User: The target is a DUF4351 domain-containing protein from Clostridium.

Target sequence: MFIRPRYKREGNKEGKSELLITQLIKRFNGLSDYYIENIENLPEESIDLIVTNIFDLEKIEDIKKYL

Starting antibody Fv, numbered sequentially along each chain: VH: EVKLVESGGGLVKPGGSLKLSCTASGINFGTSKFSWVRQIPEKRLEWVASINIFGGIYYPDSVKGRFTISRDNVRNILYLQMSSLRSEDTALYYCARGPSFLYWGQGTLVTVSS VL: DIVMTQAAFSNPVTLGTSASISCRSTKSLVNEHGHTRLYWYLQKPGQSPQLLIYQLSNLRSGVPDRFSSSGSGTDFTLRISRVEAEDVGVYYCAQGLDDTRTFGGGTKLEIK

Predicted starting complex, target first:
Amino acid sequence: MFIRPRYKREGNKEGKSELLITQLIKRFNGLSDYYIENIENLPEESIDLIVTNIFDLEKIEDIKKYL
Amino acid sequence: EVKLVESGGGLVKPGGSLKLSCTASGINFGTSKFSWVRQIPEKRLEWVASINIFGGIYYPDSVKGRFTISRDNVRNILYLQMSSLRSEDTALYYCARGPSFLYWGQGTLVTVSS
Amino acid sequence: DIVMTQAAFSNPVTLGTSASISCRSTKSLVNEHGHTRLYWYLQKPGQSPQLLIYQLSNLRSGVPDRFSSSGSGTDFTLRISRVEAEDVGVYYCAQGLDDTRTFGGGTKLEIK
Repeated sequence: MFIRPRYKREGNKEGKSELLITQLIKRFNGLSDYYIENIENLPEESIDLIVTNIFDLEKIEDIKKYL
Repeated sequence: EVKLVESGGGLVKPGGSLKLSCTASGINFGTSKFSWVRQIPEKRLEWVASINIFGGIYYPDSVKGRFTISRDNVRNILYLQMSSLRSEDTALYYCARGPSFLYWGQGTLVTVSS
Repeated sequence: DIVMTQAAFSNPVTLGTSASISCRSTKSLVNEHGHTRLYWYLQKPGQSPQLLIYQLSNLRSGVPDRFSSSGSGTDFTLRISRVEAEDVGVYYCAQGLDDTRTFGGGTKLEIK
């Protein structure tokens, strides 16, 4: 039996996606189900990338390139 | 880890009432969309209530006026108040989190029988 | 009211081959923004339903890419390449227009 390295944890990714969604709702005064559903399903690395570039987002549509 | 646990199911007579609860982990309970979905064993799934991130509430006609979804953001509990219960309401009741129903609990069984 | 229609059983498939599951809606699921509000869920024996596909063709994180979904505004197909034993269960399509959700009757995947 092999012990596999853990590249992401569902709890850690889930916590990050929930926090990002909350921040985007506050920043853009709302967030449609389209964006919520897409963000909920991003890998952790993509969530981290959006967070890293969050100050470059002028409008919610700017996150589409990460989706 | 996102975890949803339903409770409060049981046996109730037609015309009776029952209040279901769903406890949810996570830091963003109050800003999450939640839904209730029921399933008659070996039969279809039926959505019965949603509460969105702005507090908007939606029901199908089959339960409108009889069921009320609510949440307590201090205690992180989602509720379904069921009234005027009918035998057709007998089902396993799931709570689901997110607009795509990304997370589901294990369900709590409601039996409406004389 | 939107009705979602599925056959109760798929054509039985041999492990390692492809399966297709059809779903039809009585109304176009394309919303005013051009998004197709179609969803697929799998319920494995003894388990709660789980999301597979959202917004017509997008895989839930962690779902293998041997699953795919396509369709028009009213006719939809879930395709599973290289079917595995773990794929056994009932597949539900659902519409998500206007803050509602209506499920099809479910299609049981059968393996020869």

Expert: All structures and binding effects discussed here are computed, not measured.

User: What does heavy Leu102Gly do?

Expert: It is predicted to impair binding severely. Leu102, in CDR-H3, rests against target Glu40, and the variant has no reliable bound structure. Glycine removes that side chain and may also loosen the loop.

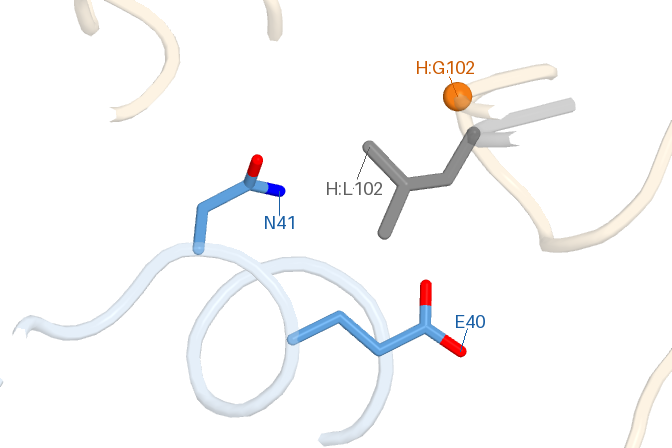
Heavy Leu102Gly near target Glu40 and Asn41, with the old side chain gray, the new one orange and target residues blue. Dashes in these pictures mark polar contacts in a single prediction; the discussion ignores those that don't recur across predictions.

User: What about heavy Asn28Phe?

Expert: This ranks higher and becomes the running best. In CDR-H1, Asn28 touches target Glu18 and hydrogen-bonds to Thr22. Phenylalanine gives up the bond but lies against both Glu18 and Leu19, so added nonpolar contact probably outweighs the loss.

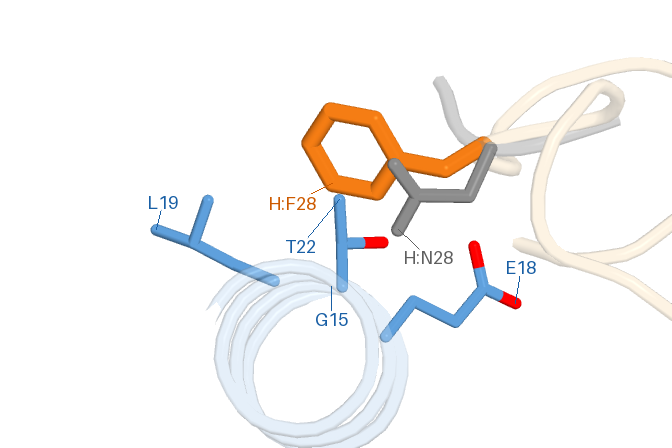
Heavy Asn28Phe with target Glu18, Leu19 and Thr22.

User: And heavy Pro99Tyr + light Arg37Gln?

Expert: The pair is predicted to be neutral and is not kept. Tyr99 retains proline's contacts with target Asp33, Ile36 and Glu37 and adds a backbone hydrogen bond to Glu40. In CDR-L1, Gln37 loses arginine's salt bridges to target Asp33 and Glu37. Gain and loss may cancel.

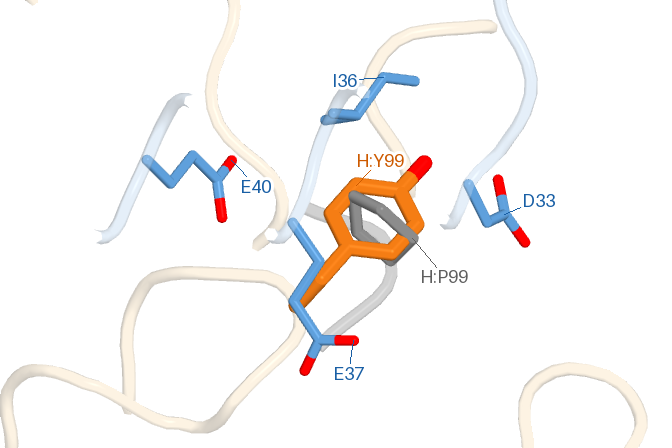
Heavy Pro99Tyr with target Asp33, Ile36, Glu37 and Glu40.

User: How does heavy Ser100Asn + light Tyr54Leu fare?

Expert: It ranks far lower, with no dependable placement on the target. Ser100 sits against target Glu37, while Tyr54, a framework residue, covers Glu37, Asn38 and Asn41. Either substitution could disturb this shared patch.

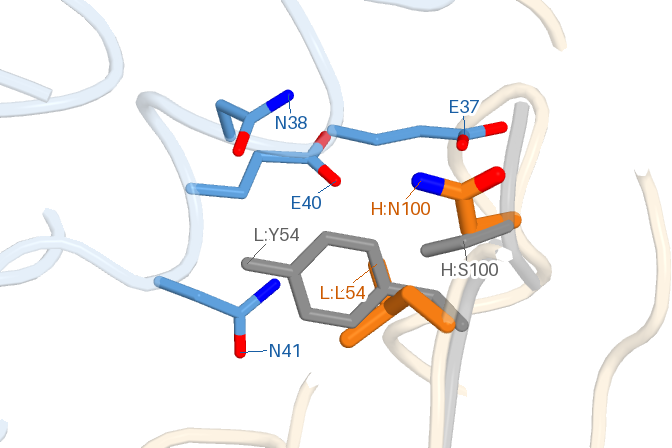
Heavy Ser100Asn + light Tyr54Leu, overlaid on the earlier pose, with target Glu37, Asn38 and Asn41.

User: What happens with light Tyr39Asp + light Ser61Arg?

Expert: They are predicted to be very harmful. Tyr39 hydrogen-bonds to target Glu37, and the backbone of Ser61 to target Asn41. The new complex is too uncertain to read, but aspartate would bring a negative charge toward Glu37, and arginine adds considerable bulk.

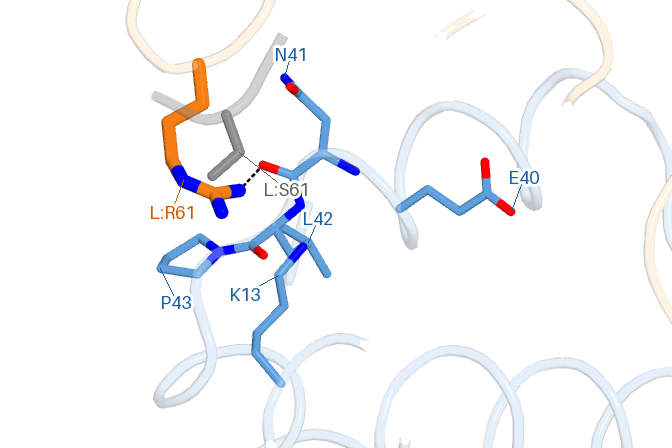
Light Ser61Arg near target Glu40, Asn41 and Pro43.

User: What of heavy Pro99Tyr + light Arg60Tyr?

Expert: This variant is predicted to improve binding and is the new running best. Tyr99 again makes the backbone bond to target Glu40, and also hydrogen-bonds to Asp33. In CDR-L2, Tyr60 settles against target Asn41, which arginine only grazes. Light Arg37 stays this time, so the gain over the earlier Tyr99 variant could reflect that, Tyr60 or both.

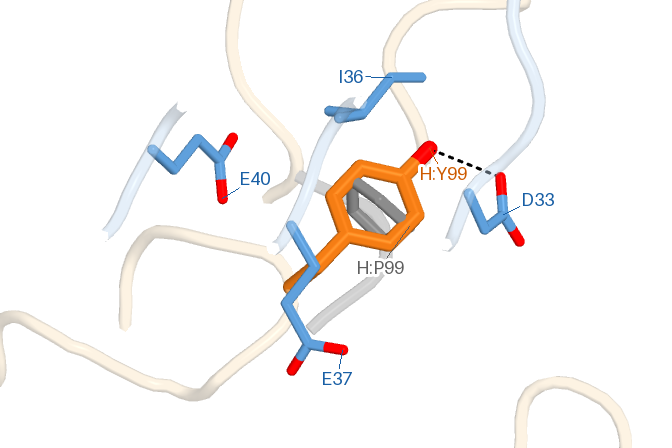
Heavy Pro99Tyr beside target Asp33, Ile36, Glu37 and Glu40.

User: And heavy Ser100Arg + light Ser61Met?

Expert: The combination is predicted to be strongly deleterious, and no credible complex emerges. Ser100 now hydrogen-bonds to target Glu37 and Asn41, whereas Ser61 only skims Asn41 and Pro43. Arginine complements glutamate's charge but may not fit in serine's space; methionine could also contribute.

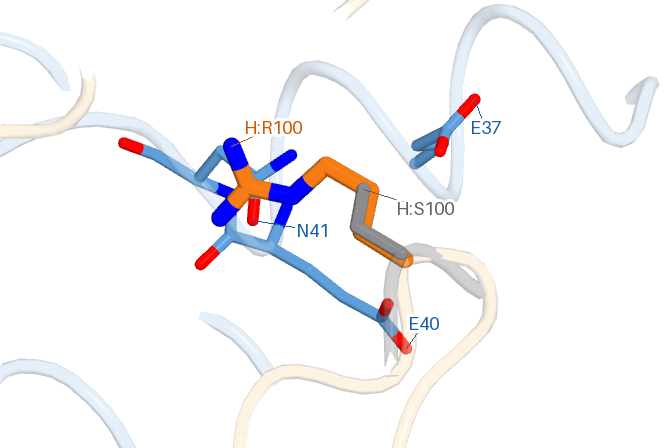
Heavy Ser100Arg, overlaid on the earlier pose, with target Glu37, Glu40 and Asn41.

User: What does light Asp99Ile do alone?

Expert: It ranks much lower. Asp99, in CDR-L3, lies near the like charge of target Asp33, yet replacing it leaves the binding mode unresolved. The contacts do not explain this; the loop may need a polar residue here.

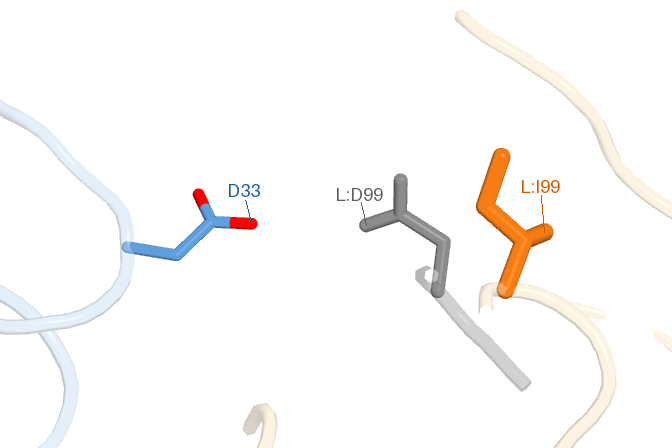
Light Asp99Ile, overlaid on the earlier pose, near target Asp33.

User: What about heavy Ile53Val + light Asp99Asn?

Expert: These are predicted to be harmless, without displacing the running best. In CDR-H2, valine keeps isoleucine's contact with target Ile36. Asn99 removes the like charge and scarcely reaches target Asp33. Its similarity to aspartate in shape and polarity may be why it is tolerated.

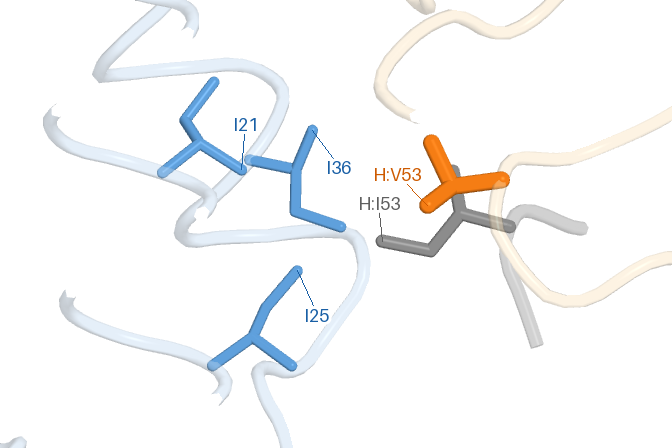
Heavy Ile53Val with target Ile21, Ile25 and Ile36.

User: How about heavy Gly98Asn + light Tyr54Arg?

Expert: Together they are predicted to impair binding greatly, leaving no trustworthy pose. Gly98 just brushes target Glu40, and Tyr54 leans on Asn41. Asparagine might strain CDR-H3, while arginine lacks tyrosine's flat ring.

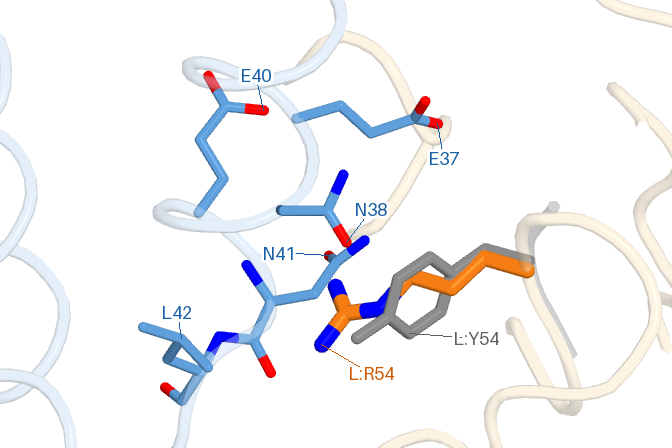
Light Tyr54Arg, overlaid on the earlier pose, near target Glu37, Asn38 and Asn41.

User: And light Tyr54Met by itself?

Expert: It also ranks far lower. Methionine reaches target Glu37 and Asn38 as well as Asn41, but heavy Ile53 and Phe54 lose touch with target Ile36. With leucine and arginine also appearing in poor variants, the tyrosine probably helps set how the antibody sits.

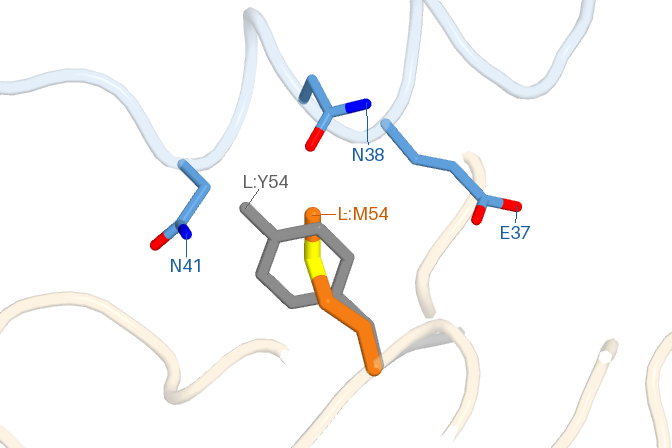
Light Tyr54Met, with the old binder overlaid on the new pose, beside target Glu37, Asn38 and Asn41.

User: What comes of heavy Thr31Leu + heavy Phe54Tyr?

Expert: The pair is predicted to be beneficial and becomes the running best. Leucine, like threonine, contacts target Glu18. Tyrosine keeps phenylalanine's contact with target Ile25, gives up Ile36, and hydrogen-bonds to the backbone of target Leu31. That bond is a plausible gain, though neither substitution is isolated.

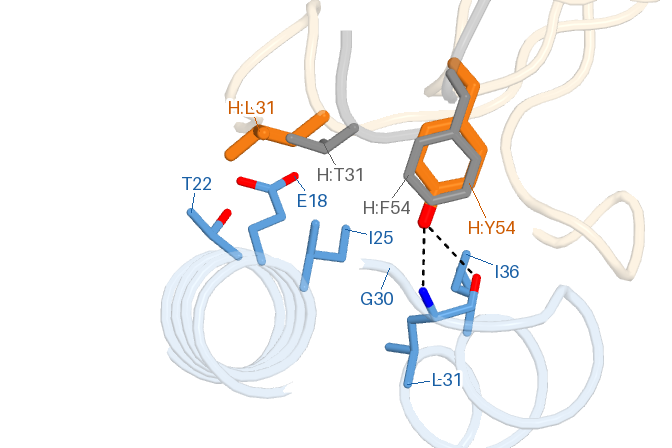
Heavy Thr31Leu + heavy Phe54Tyr with target Glu18, Ile25 and Leu31.

User: Then heavy Tyr54Trp + heavy Tyr103Lys?

Expert: This is predicted to be harmful. Tryptophan touches target Ile25 and Ile36 and trades the Leu31 backbone bond for one to Asp33. Lysine loses Tyr103's hydrogen bond and contact with target Glu14. The antibody also shifts, drawing light Leu42 and Gln50 away from target Phe2.

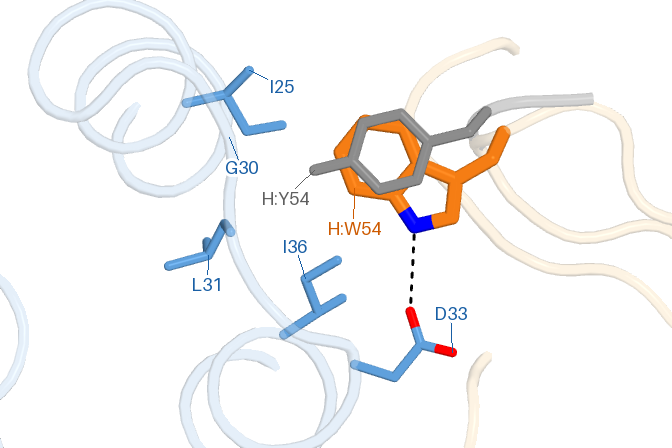
Heavy Tyr54Trp with target Ile25, Leu31, Asp33 and Ile36.

User: What about heavy Tyr99Asp + light Gln55Arg?

Expert: The variant ranks far lower and cannot be placed with confidence. Tyr99 lies among target Asp33, Ile36, Glu37 and Glu40, where aspartate would likely be repelled. Replacing Gln55 also risks its contact with target Tyr34 and hydrogen bond to Glu37.

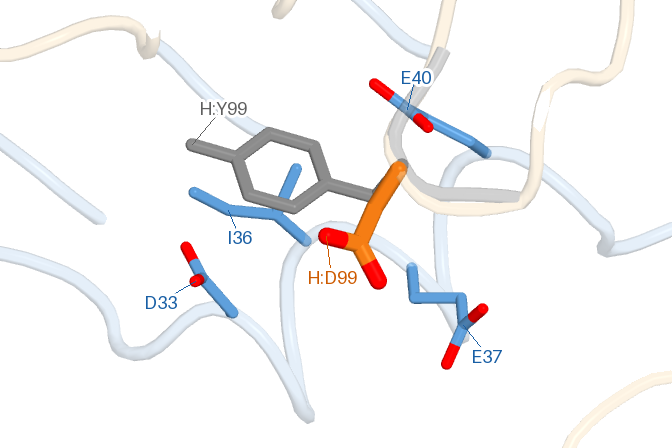
Heavy Tyr99Asp with target Asp33, Ile36, Glu37 and Glu40.

User: And heavy Phe29Val + heavy Tyr99Val?

Expert: These are predicted to be helpful, giving a new running best. Val99 preserves tyrosine's contacts and the backbone bond to target Glu40, so a ring seems unnecessary. Neither residue at heavy 29 steadily touches the target. Heavy Ile53 gains contact with target Ile25, while heavy Arg97 loses its salt bridge to Glu18; the contacts do not clearly explain the benefit.

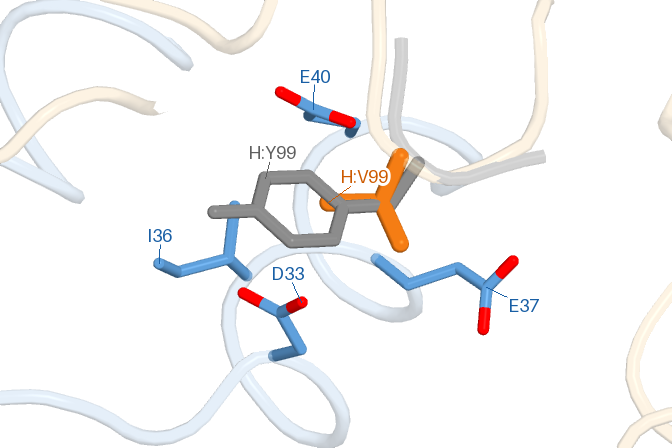
Heavy Tyr99Val with target Asp33, Ile36, Glu37 and Glu40.

User: How does heavy Phe101Met + heavy Leu102Asn compare?

Expert: It ranks about level, so the running best stands. Position 101 makes no lasting target contact either way. Asn102 hydrogen-bonds to target Asn41, which leucine hardly reaches, but heavy Ile53 loses target Ile25. Given the glycine result, position 102 may need a side chain, though not necessarily a hydrophobic one.

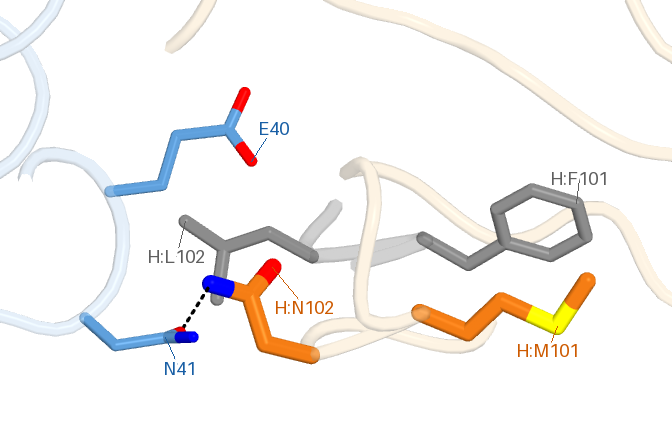
Heavy Phe101Met + heavy Leu102Asn near target Glu40 and Asn41.

User: What of heavy Gly26Asn + heavy Tyr103Arg?

Expert: They are predicted to be neutral and are not carried forward. Position 26 remains peripheral. Arginine replaces tyrosine's hydrogen bond to target Glu14 with a salt bridge and, unlike the earlier lysine, stays in contact, apparently an even trade.

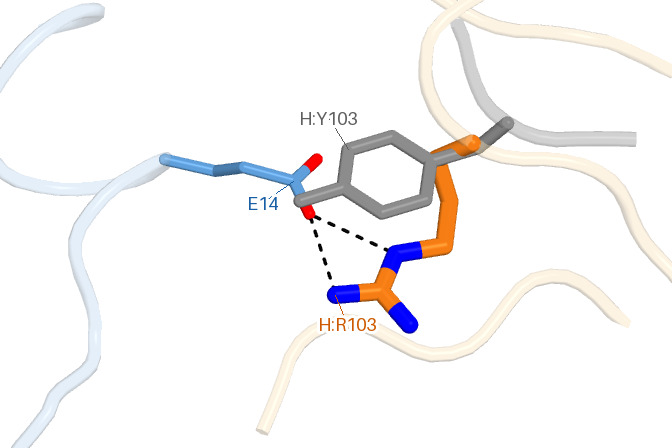
Heavy Tyr103Arg with target Glu14.

User: And heavy Phe28Tyr + heavy Ser100Leu?

Expert: This is predicted to be highly deleterious. The pose shifts, and Tyr28 loses Phe28's backbone bond to target Glu18. Leu100 still touches target Glu37 but lacks serine's hydrogen bonds to Glu37 and Asn41. Every variant enlarging Ser100 ranks far lower, suggesting a tight polar site, although each carries a second substitution.

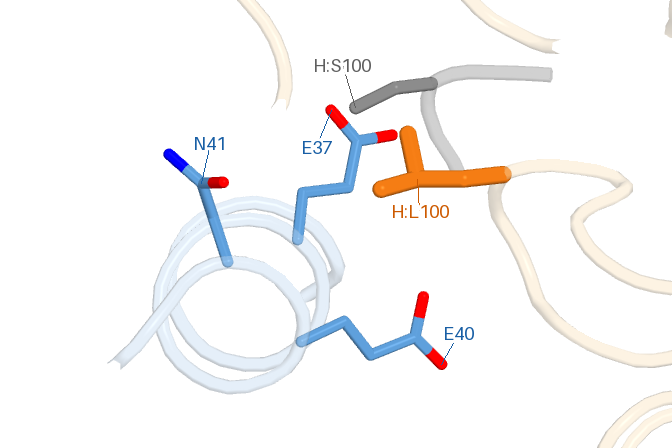
Heavy Ser100Leu with target Glu37, Glu40 and Asn41.

User: Which design is best overall?

Expert: The one carrying heavy Asn28Phe + Phe29Val + Thr31Leu + Phe54Tyr + Pro99Val and light Arg60Tyr. It ranks far higher than the start, with a confidently predicted interface.

Its sequence: VH: EVKLVESGGGLVKPGGSLKLSCTASGIFVGLSKFSWVRQIPEKRLEWVASINIYGGIYYPDSVKGRFTISRDNVRNILYLQMSSLRSEDTALYYCARGVSFLYWGQGTLVTVSS VL: DIVMTQAAFSNPVTLGTSASISCRSTKSLVNEHGHTRLYWYLQKPGQSPQLLIYQLSNLYSGVPDRFSSSGSGTDFTLRISRVEAEDVGVYYCAQGLDDTRTFGGGTKLEIK

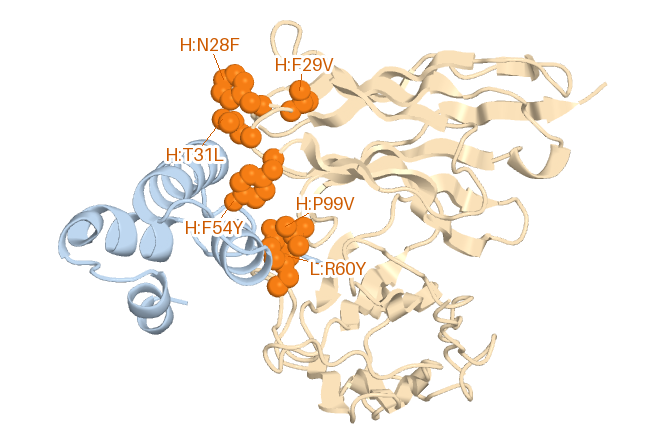
The final complex, with the target pale blue, the binder pale orange and side chains differing from the start as orange spheres.

User: What does this target want from a binder?

Expert: The predictions favor surrounding target Glu37 with polar partners: small heavy Ser100 and light Arg37, Tyr39 and Gln55. Light Tyr54 and Tyr60 supply rings against target Asn41. Heavy 99 suits an uncharged residue, such as valine, that contacts target Ile36 and offers a backbone bond to Glu40.

Elsewhere, they favor hydrophobic heavy Phe28 and Leu31 near target Glu18, heavy Ile53 and Tyr54 against Ile25, and tyrosine or arginine at heavy 103 for Glu14. Light framework residues, including Leu42 and Phe67, enclose target Phe2, though no variant changes them.

The clearest predicted penalties come from methionine at light 54, glycine at heavy 102 and isoleucine at light 99. Paired variants also argue against enlarging heavy Ser100 or placing aspartate beside target Asp33 and Glu37 at heavy 99 or light 39.